# Reading a Helical Patch: Greasy Centre, Charged Rim

How does a binder grip a surface that is greasy in one place and charged right beside it? That is the problem here. The site lies mostly on helices, where leucines and alanines offer a shallow nonpolar surface, while arginines and glutamates stand close by. Nonpolar side chains can cover the first kind of surface, but a buried charge that finds no partner is costly. A good binder has to serve both.

The target is a Sel1 domain protein repeat-containing protein from Alkalilimnicola ehrlichii, and the binder is a nanobody. Everything said here about structure and binding comes from computation, and none of it has been measured at the bench. Residues are numbered sequentially along each chain shown.

Target: MRAEAQEGNPDAQYALGYMYFNGQGVEPDLDEAMEWIRRAAEQGHRPALEALTQLAAIGARKPTTAEDRPQEPEDDATGS

Starting nanobody: QVQLQESGGGLVQAGGSLRLSCAASGSISSFNALGWYRQAPGKQRELVAVIVGEMLIYADSVKGRFTISRDNAKNTVYLQMDSLRPEDTAVYYCNAARISDGTEDYWGQGTQVTVSS

Folding the sequences together gives this model.
């Protein structure tokens, strides 16, 4: 995951940013999360762009539902 | 309901410049993302440049050649396109998105940019 993100893989970059945002296997770090997500978005990665858009909206208020969170980078157990 | 109208497209020689404008029917200050996408014949629509909050996002293929900007007082988003190449030929679409009780996503009708070699 991290090595692939460092090599420029946009799916891996988005996944790594999501892990930092949520503290999955790492300490939560918003600055690190945003940097990885931005790198993916610069490559046209759609989920990363949508995540940045949602994060820009949250800047004026706190998240109230799961819909305010960035989408997970892979298929999840919920199957949505 | 917001309407977006693109202008400034046309035919230009390779190496030339064009400036696209996207006029919104209402305030653009409430949008969380504003930008430009393009679609060439037979290809999927792709990101060109987007303003997300205060962050500027450019596709790698246009970095250093295109500049996105906004003028909130005129409710207008701009795309300055320099050093144009035939590969930039496409219909360019303005897009605006905001989060309210869901994602509101608005698109213009598109403006044709044709770059001749």
């Amino acid at each position: 995951m991290r090595a692939e993100a460092q090599e420029g893989n946009p799916d891996a970059q988005y996944a790594l940013g999501y892990m930092y945002f949520n503290g999955q296997g790492v300490e939560p770090d918003l600055d690190e999360a945003m940097e990885w997500i931005r790198r993916a978005a610069e490559q046209g990665h759609r989920p990363a762009l949508e995540a940045l858009t949602q994060l820009a909206a949250i800047g004026a208020r706190k998240p109230t539902t799961a819909e305010d969170r960035p989408q997970e980078p892979e298929d999840d157990a919920t199957g949505s | 309901q917001v309407q977006l109208q693109e202008s400034g497209g046309g035919l230009v020689q390779a190496g030339g410049s064009l400036r696209l404008s996207c006029a919104a029917s209402g305030s653009i200050s409430s949008f969380n993302a504003l930008g430009w996408y393009r679609q060439a014949p037979g290809k999927q629509r792709e990101l060109v440049a987007v303003i997300v909050g205060e962050m500027l996002i450019y596709a790698d293929s246009v970095k250093g050649r295109f500049t996105i900007s906004r003028d909130n007082a005129k409710n207008t988003v701009y795309l300055q396109m320099d050093s144009l190449r035939p590969e930039d030929t496409a219909v360019y679409y303005c897009n605006a998105a905001r989060i309210s009780d869901g994602t509101e996503d608005y698109w213009g009708q598109g403006t044709q940019v044709t770059v001749s070699s």

In the starting model, the binder's I57 and K63 meet the target's E42, M55 and V52 cover the target's L52, and I99 rests near the target's T53. Each mutant below is compared with the running best, which at first is this starting design.

## I99F

What happens when I99, in CDR3, becomes a larger, aromatic phenylalanine? The substitution is predicted to be harmless, about level with the start, and it is not carried forward. I99 touches the target's T53, Q54 and A57; F99 turns up against L49 and E50 instead. Nearby, N32 and A33 lose their contacts, while N95 gains a hydrogen bond to the target's R46. The gains and losses may simply offset each other.

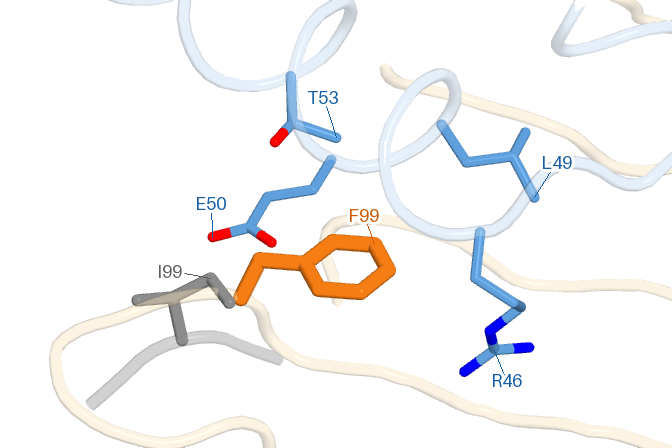
I99F, with the old side chain in gray, the new one in orange and target residues including L49, E50 and T53 in blue; the old binder is laid onto the new pose. Each close-up shows one of several predicted models, with close polar atoms joined by dashes; the text counts only contacts that most of the models share.

## I57H

Can I57, in CDR2, give way to a polar histidine? The mutant is a far poorer predicted binder, so the start remains the running best. I57 lies against the target's A41 and E42, and with H57 the model no longer settles on a placement it trusts. Histidine is more polar than isoleucine, which probably suits the nonpolar part of this spot less well.

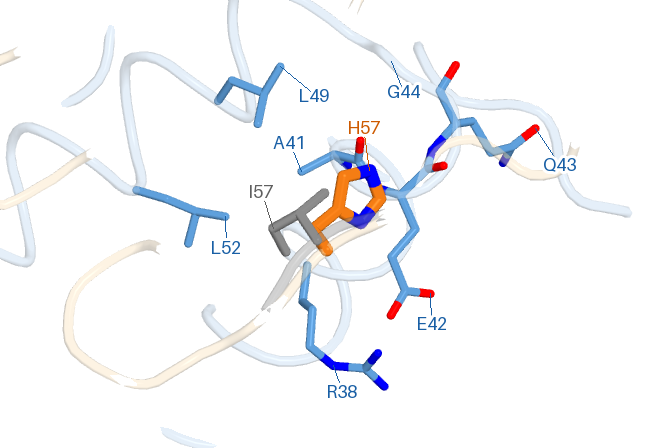
I57H laid onto the earlier design's pose, near target residues R38, A41, E42 and L52.

## I57Y

If histidine is one test of this position, what does a large aromatic ring do there? I57Y also comes out far behind in the prediction and is set aside. The isoleucine's contacts with the target's A41 and E42 again give way to an uncertain placement. Tyrosine is bulkier and carries a hydroxyl, so size, polarity or both may be at fault.

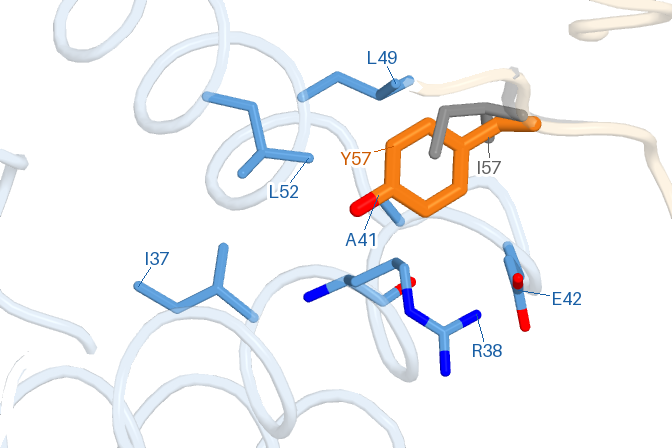
I57Y laid onto the earlier design's pose, near target residues R38, A41, E42 and L52.

## N32V

N32 sits in CDR1. Does it matter if its polar amide is traded for valine's plain hydrocarbon? It seems so: the substitution is predicted to be harmful, and the start stays in place. N32 rests on the target's A57, whereas V32 has no placement the model is sure of. The loss of polarity may matter, though the modelled contacts show no hydrogen bond that would explain why.

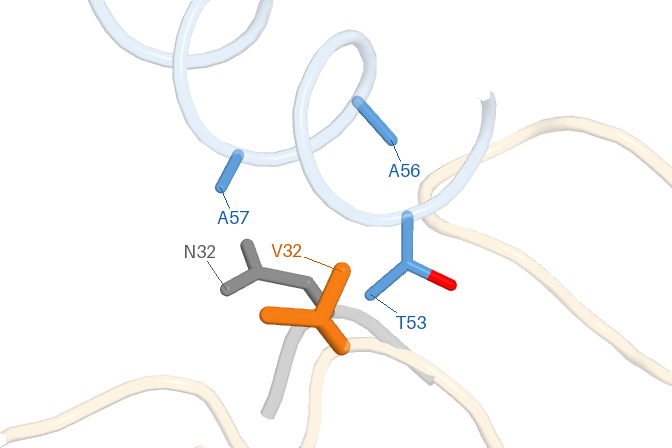
N32V beside target residues T53, A56 and A57.

## A97E + S100L

Now two changes in CDR3 at once: A97 gains a negative charge and S100 becomes greasy. How does the pair fare? It comes out behind in the prediction and is not kept. A97 has no lasting contact with the target to begin with, and S100 only grazes the target's R61. Neither new residue is placed with confidence, and the pair does not show which substitution does the damage.

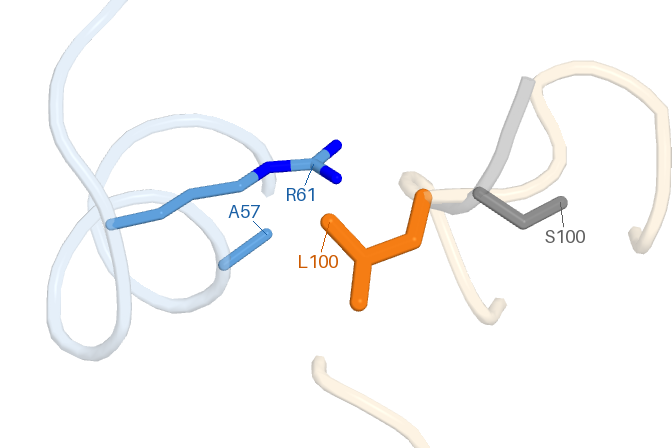
S100L laid onto the earlier design's pose, near target residues A57 and R61.

## V52N

What if V52, in CDR2, becomes asparagine, similar in size but polar? The mutant is a poorer predicted binder, and the running best is unchanged. V52 lies against the target's L52, one greasy side chain on another. N52 loses that settled placement, probably because an amide is a weaker match for leucine.

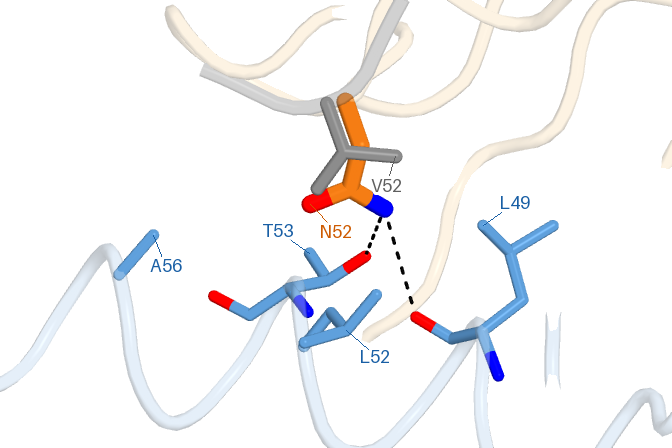
V52N beside target residues L49, L52, T53 and A56.

## T103F

T103, in CDR3, is small and polar. What might a phenylalanine do in its place? This substitution is predicted to be helpful, and it becomes the new running best. T103 makes no steady contact with the target, while F103 reaches E50 and T53. The larger nonpolar surface probably puts an idle position to work.

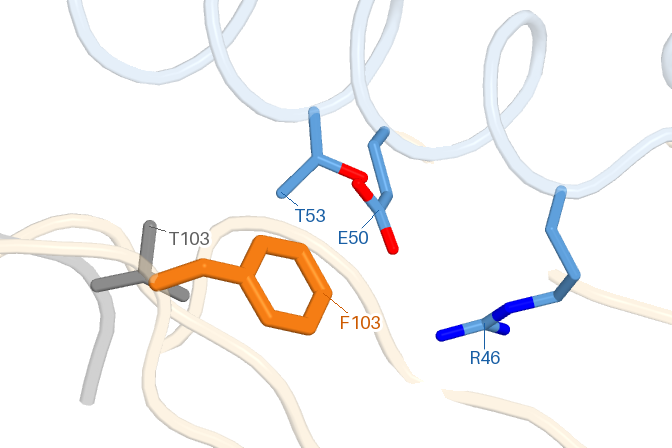
T103F beside target residues R46, E50 and T53.

## A33D + I57T

With F103 in place, A33 in CDR1 becomes a charged aspartate and I57 a smaller, polar threonine. Can the design absorb both? The double mutant comes out far behind in the prediction, and the T103F design is retained. A33 had rested on the target's T53 and I57 on A41 and E42; neither replacement has a trusted placement. Both changes trade nonpolar character for polarity, but their separate effects are unknown.

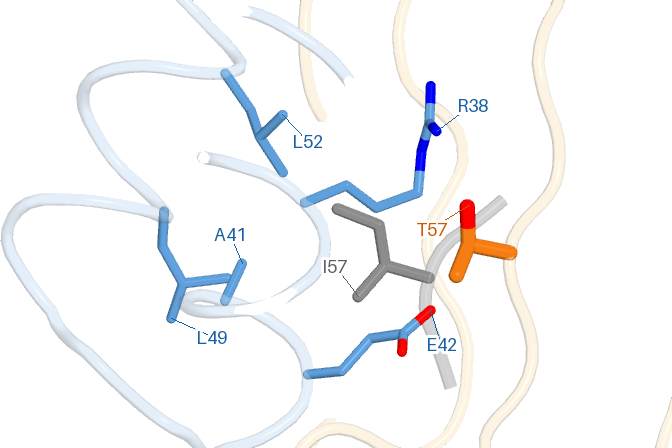
I57T beside target residues R38, A41, E42, L49 and L52.

## I99L

Isoleucine and leucine have the same atoms in a different arrangement. Does that matter at position 99? I99L is a poorer predicted binder, and it goes no further. I99 touches the target's T53, Q54 and A57, but L99 keeps only A57. The different branching probably covers this patch less completely.

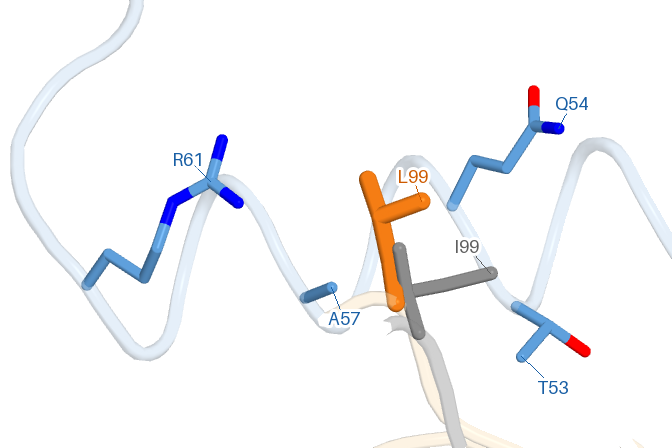
I99L beside target residues T53, Q54, A57 and R61.

## I57V + D105N

Here I57 loses just one carbon, while D105, in CDR3, loses its negative charge. Is so modest a pair tolerated? No: it is predicted to be strongly harmful, and the running best stands. I57 had covered the target's A41 and E42, and D105 had lain at the edge of contact with the target's R46. Both new residues lack a confident placement. Less bulk and a lost charge opposite arginine are each plausible causes, and the pair cannot separate them.

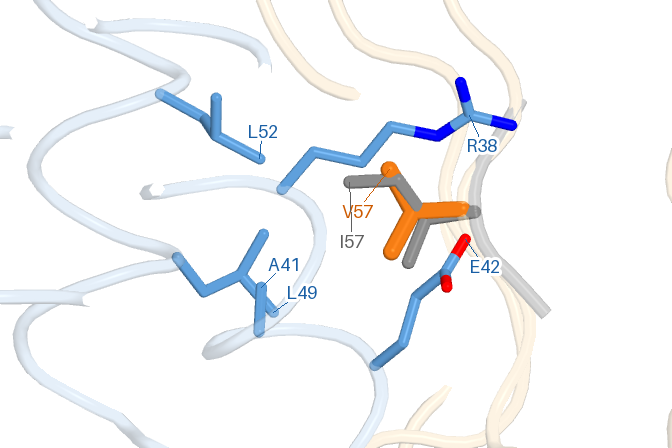
I57V beside target residues R38, A41, E42, L49 and L52.

## A59N

A59, near the end of CDR2, becomes the larger, polar asparagine. Does the extra reach help? The mutant comes out behind in the prediction and is dropped. Before and after, the residue makes only a glancing contact with the target's E42. The contacts do not explain the loss.

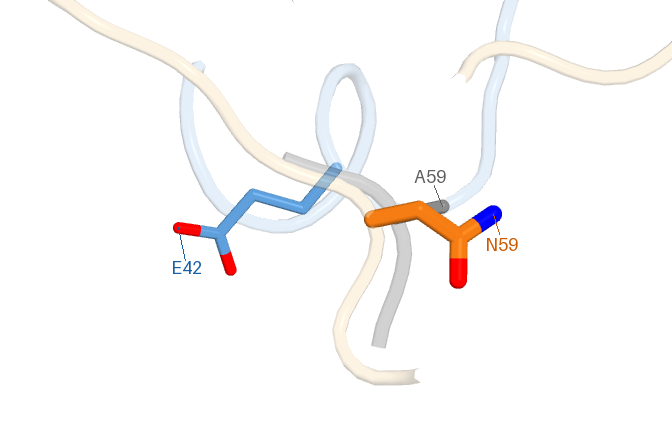
A59N beside target residue E42.

## L34M

Can a residue matter without touching the target? L34, in CDR1, becomes methionine, also nonpolar but more flexible. The substitution is predicted to be helpful, and the design carrying it becomes the running best. Position 34 makes no steady target contact in either form. Elsewhere, V52 gains contact with the target's T53 and M55 with its L52, so the benefit may be indirect, through slight resettling of neighbouring loops.

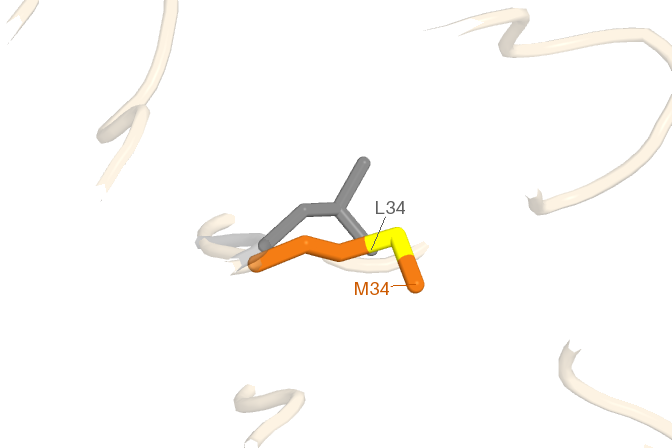
L34M, where no target residue is close enough to be drawn.

## A97W + F103L

Two CDR3 positions change together: small A97 becomes a broad tryptophan, and F103 becomes leucine. Is that a good exchange? The pair comes out ahead in the prediction and becomes the running best. A97 had only grazed the target's T53; W97 covers R46, L49 and T53 and adds a hydrogen bond to T53. L103 keeps F103's contacts with E50 and T53, and its backbone gains a hydrogen bond to R46. Tryptophan's large surface probably contributes, but the pair alone does not divide the credit.

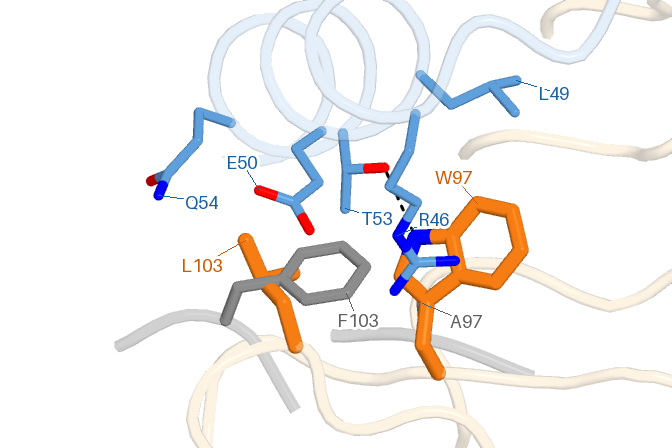
A97W and F103L beside target residues R46, L49, E50, T53 and Q54.

## W97L

Is any large greasy side chain enough at position 97? W97L tries leucine there, and it is a far poorer predicted binder, so W97 stays. L97 keeps the target's L49 but gives up R46, T53 and the hydrogen bond. New contacts appear elsewhere, including a hydrogen bond from N95 to R46, yet they do not make up the loss. Leucine probably has too little surface, and no polar group, to do tryptophan's work.

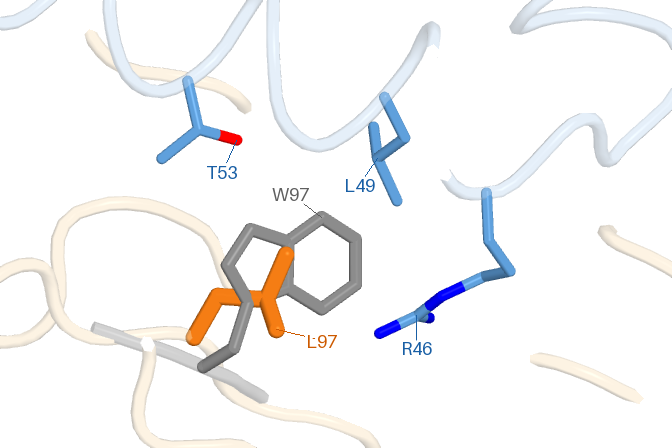
W97L beside target residues R46, L49 and T53.

## L103R

The target's E50 is negative, so why not offer it a positive arginine from position 103? The substitution is predicted to be harmful, and L103 is kept. R103 does form a salt bridge with E50, but the contact with T53 and the backbone hydrogen bond to R46 disappear. W97 also loses its hydrogen bond to T53. One new charge pair probably does not repay those losses.

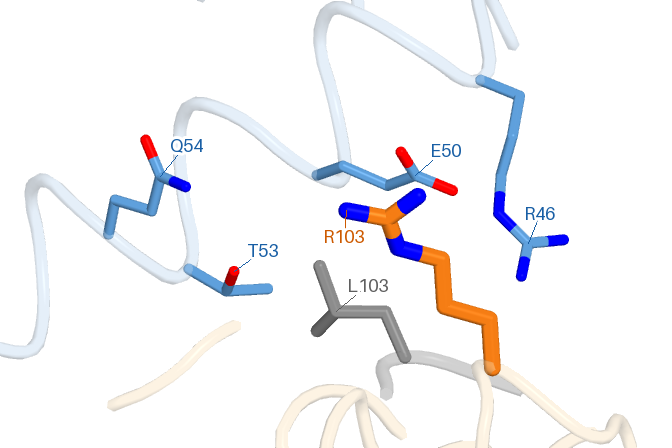
L103R beside target residues R46, E50, T53 and Q54.

## L56W

Tryptophan has a place at 97; does it have one at L56, in CDR2? L56W comes out behind in the prediction, and the running best is unchanged. The residue's backbone hydrogen bond to the target's R38 is there before and after. The listed contacts therefore give no reason for the loss.

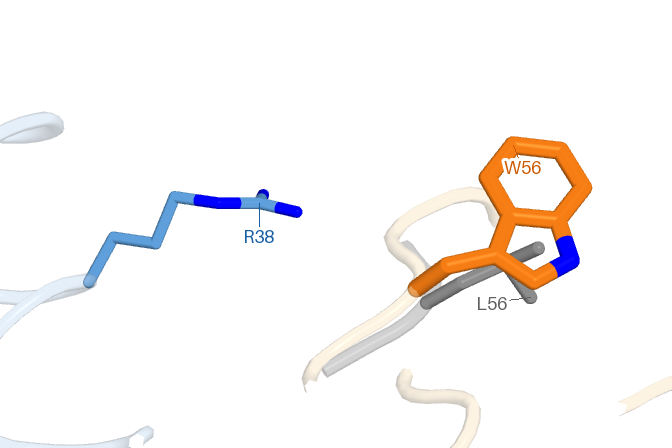
L56W beside target residue R38.

## W97E

And if W97 becomes glutamate, facing the target's positive R46? The mutant is a poorer predicted binder and is not adopted. E97 forms a salt bridge with R46 and keeps a hydrogen bond to T53, but the broad coverage of L49 is gone, and L103 loses T53. The charge pair probably cannot replace the tryptophan's nonpolar surface.

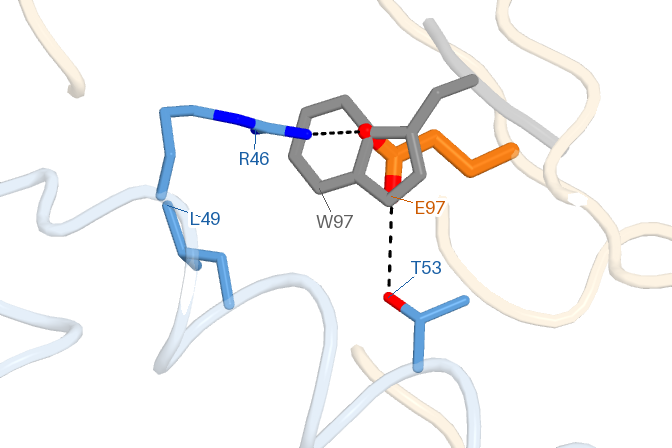
W97E beside target residues R46, L49 and T53.

## The overall best

The overall best is the design carrying L34M, A97W and T103L, the last reached by way of F103. It is predicted to be a far better binder than the start, and its modelled interface is confident.

Final design: QVQLQESGGGLVQAGGSLRLSCAASGSISSFNAMGWYRQAPGKQRELVAVIVGEMLIYADSVKGRFTISRDNAKNTVYLQMDSLRPEDTAVYYCNAWRISDGLEDYWGQGTQVTVSS

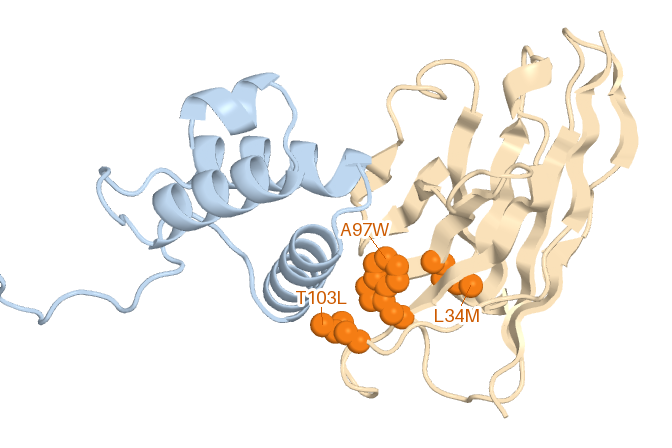
The whole final complex, with the target in pale blue, the binder in pale orange and the side chains that differ from the start as orange spheres.

## What this target wants from a binder

Which positions carry the modelled interface? In CDR2, the predictions favor nonpolar side chains: V52 over the target's L52 and T53, and I57 against R38, A41 and E42. Every substitution tried at I57 falls far behind, though threonine and valine were tested only alongside other changes. N32 is better left polar than made valine.

In CDR3, the predictions favor a broad aromatic at 97 that also hydrogen-bonds to T53; leucine and glutamate both do worse there. Position 103 favors a nonpolar residue: phenylalanine improves on threonine, and leucine beats arginine, but leucine and phenylalanine were never compared on their own. At 99, isoleucine outdoes leucine and roughly ties with phenylalanine.

What of the charges? In the final model K63 pairs with the target's E42 and D105 with its R46, so keeping both is sensible, although D105 was only tested together with I57. What the predictions warn against is buying a new salt bridge with nonpolar coverage, as at 97 and 103. And L34M, A59N and L56W are reminders that a contact list does not explain every outcome.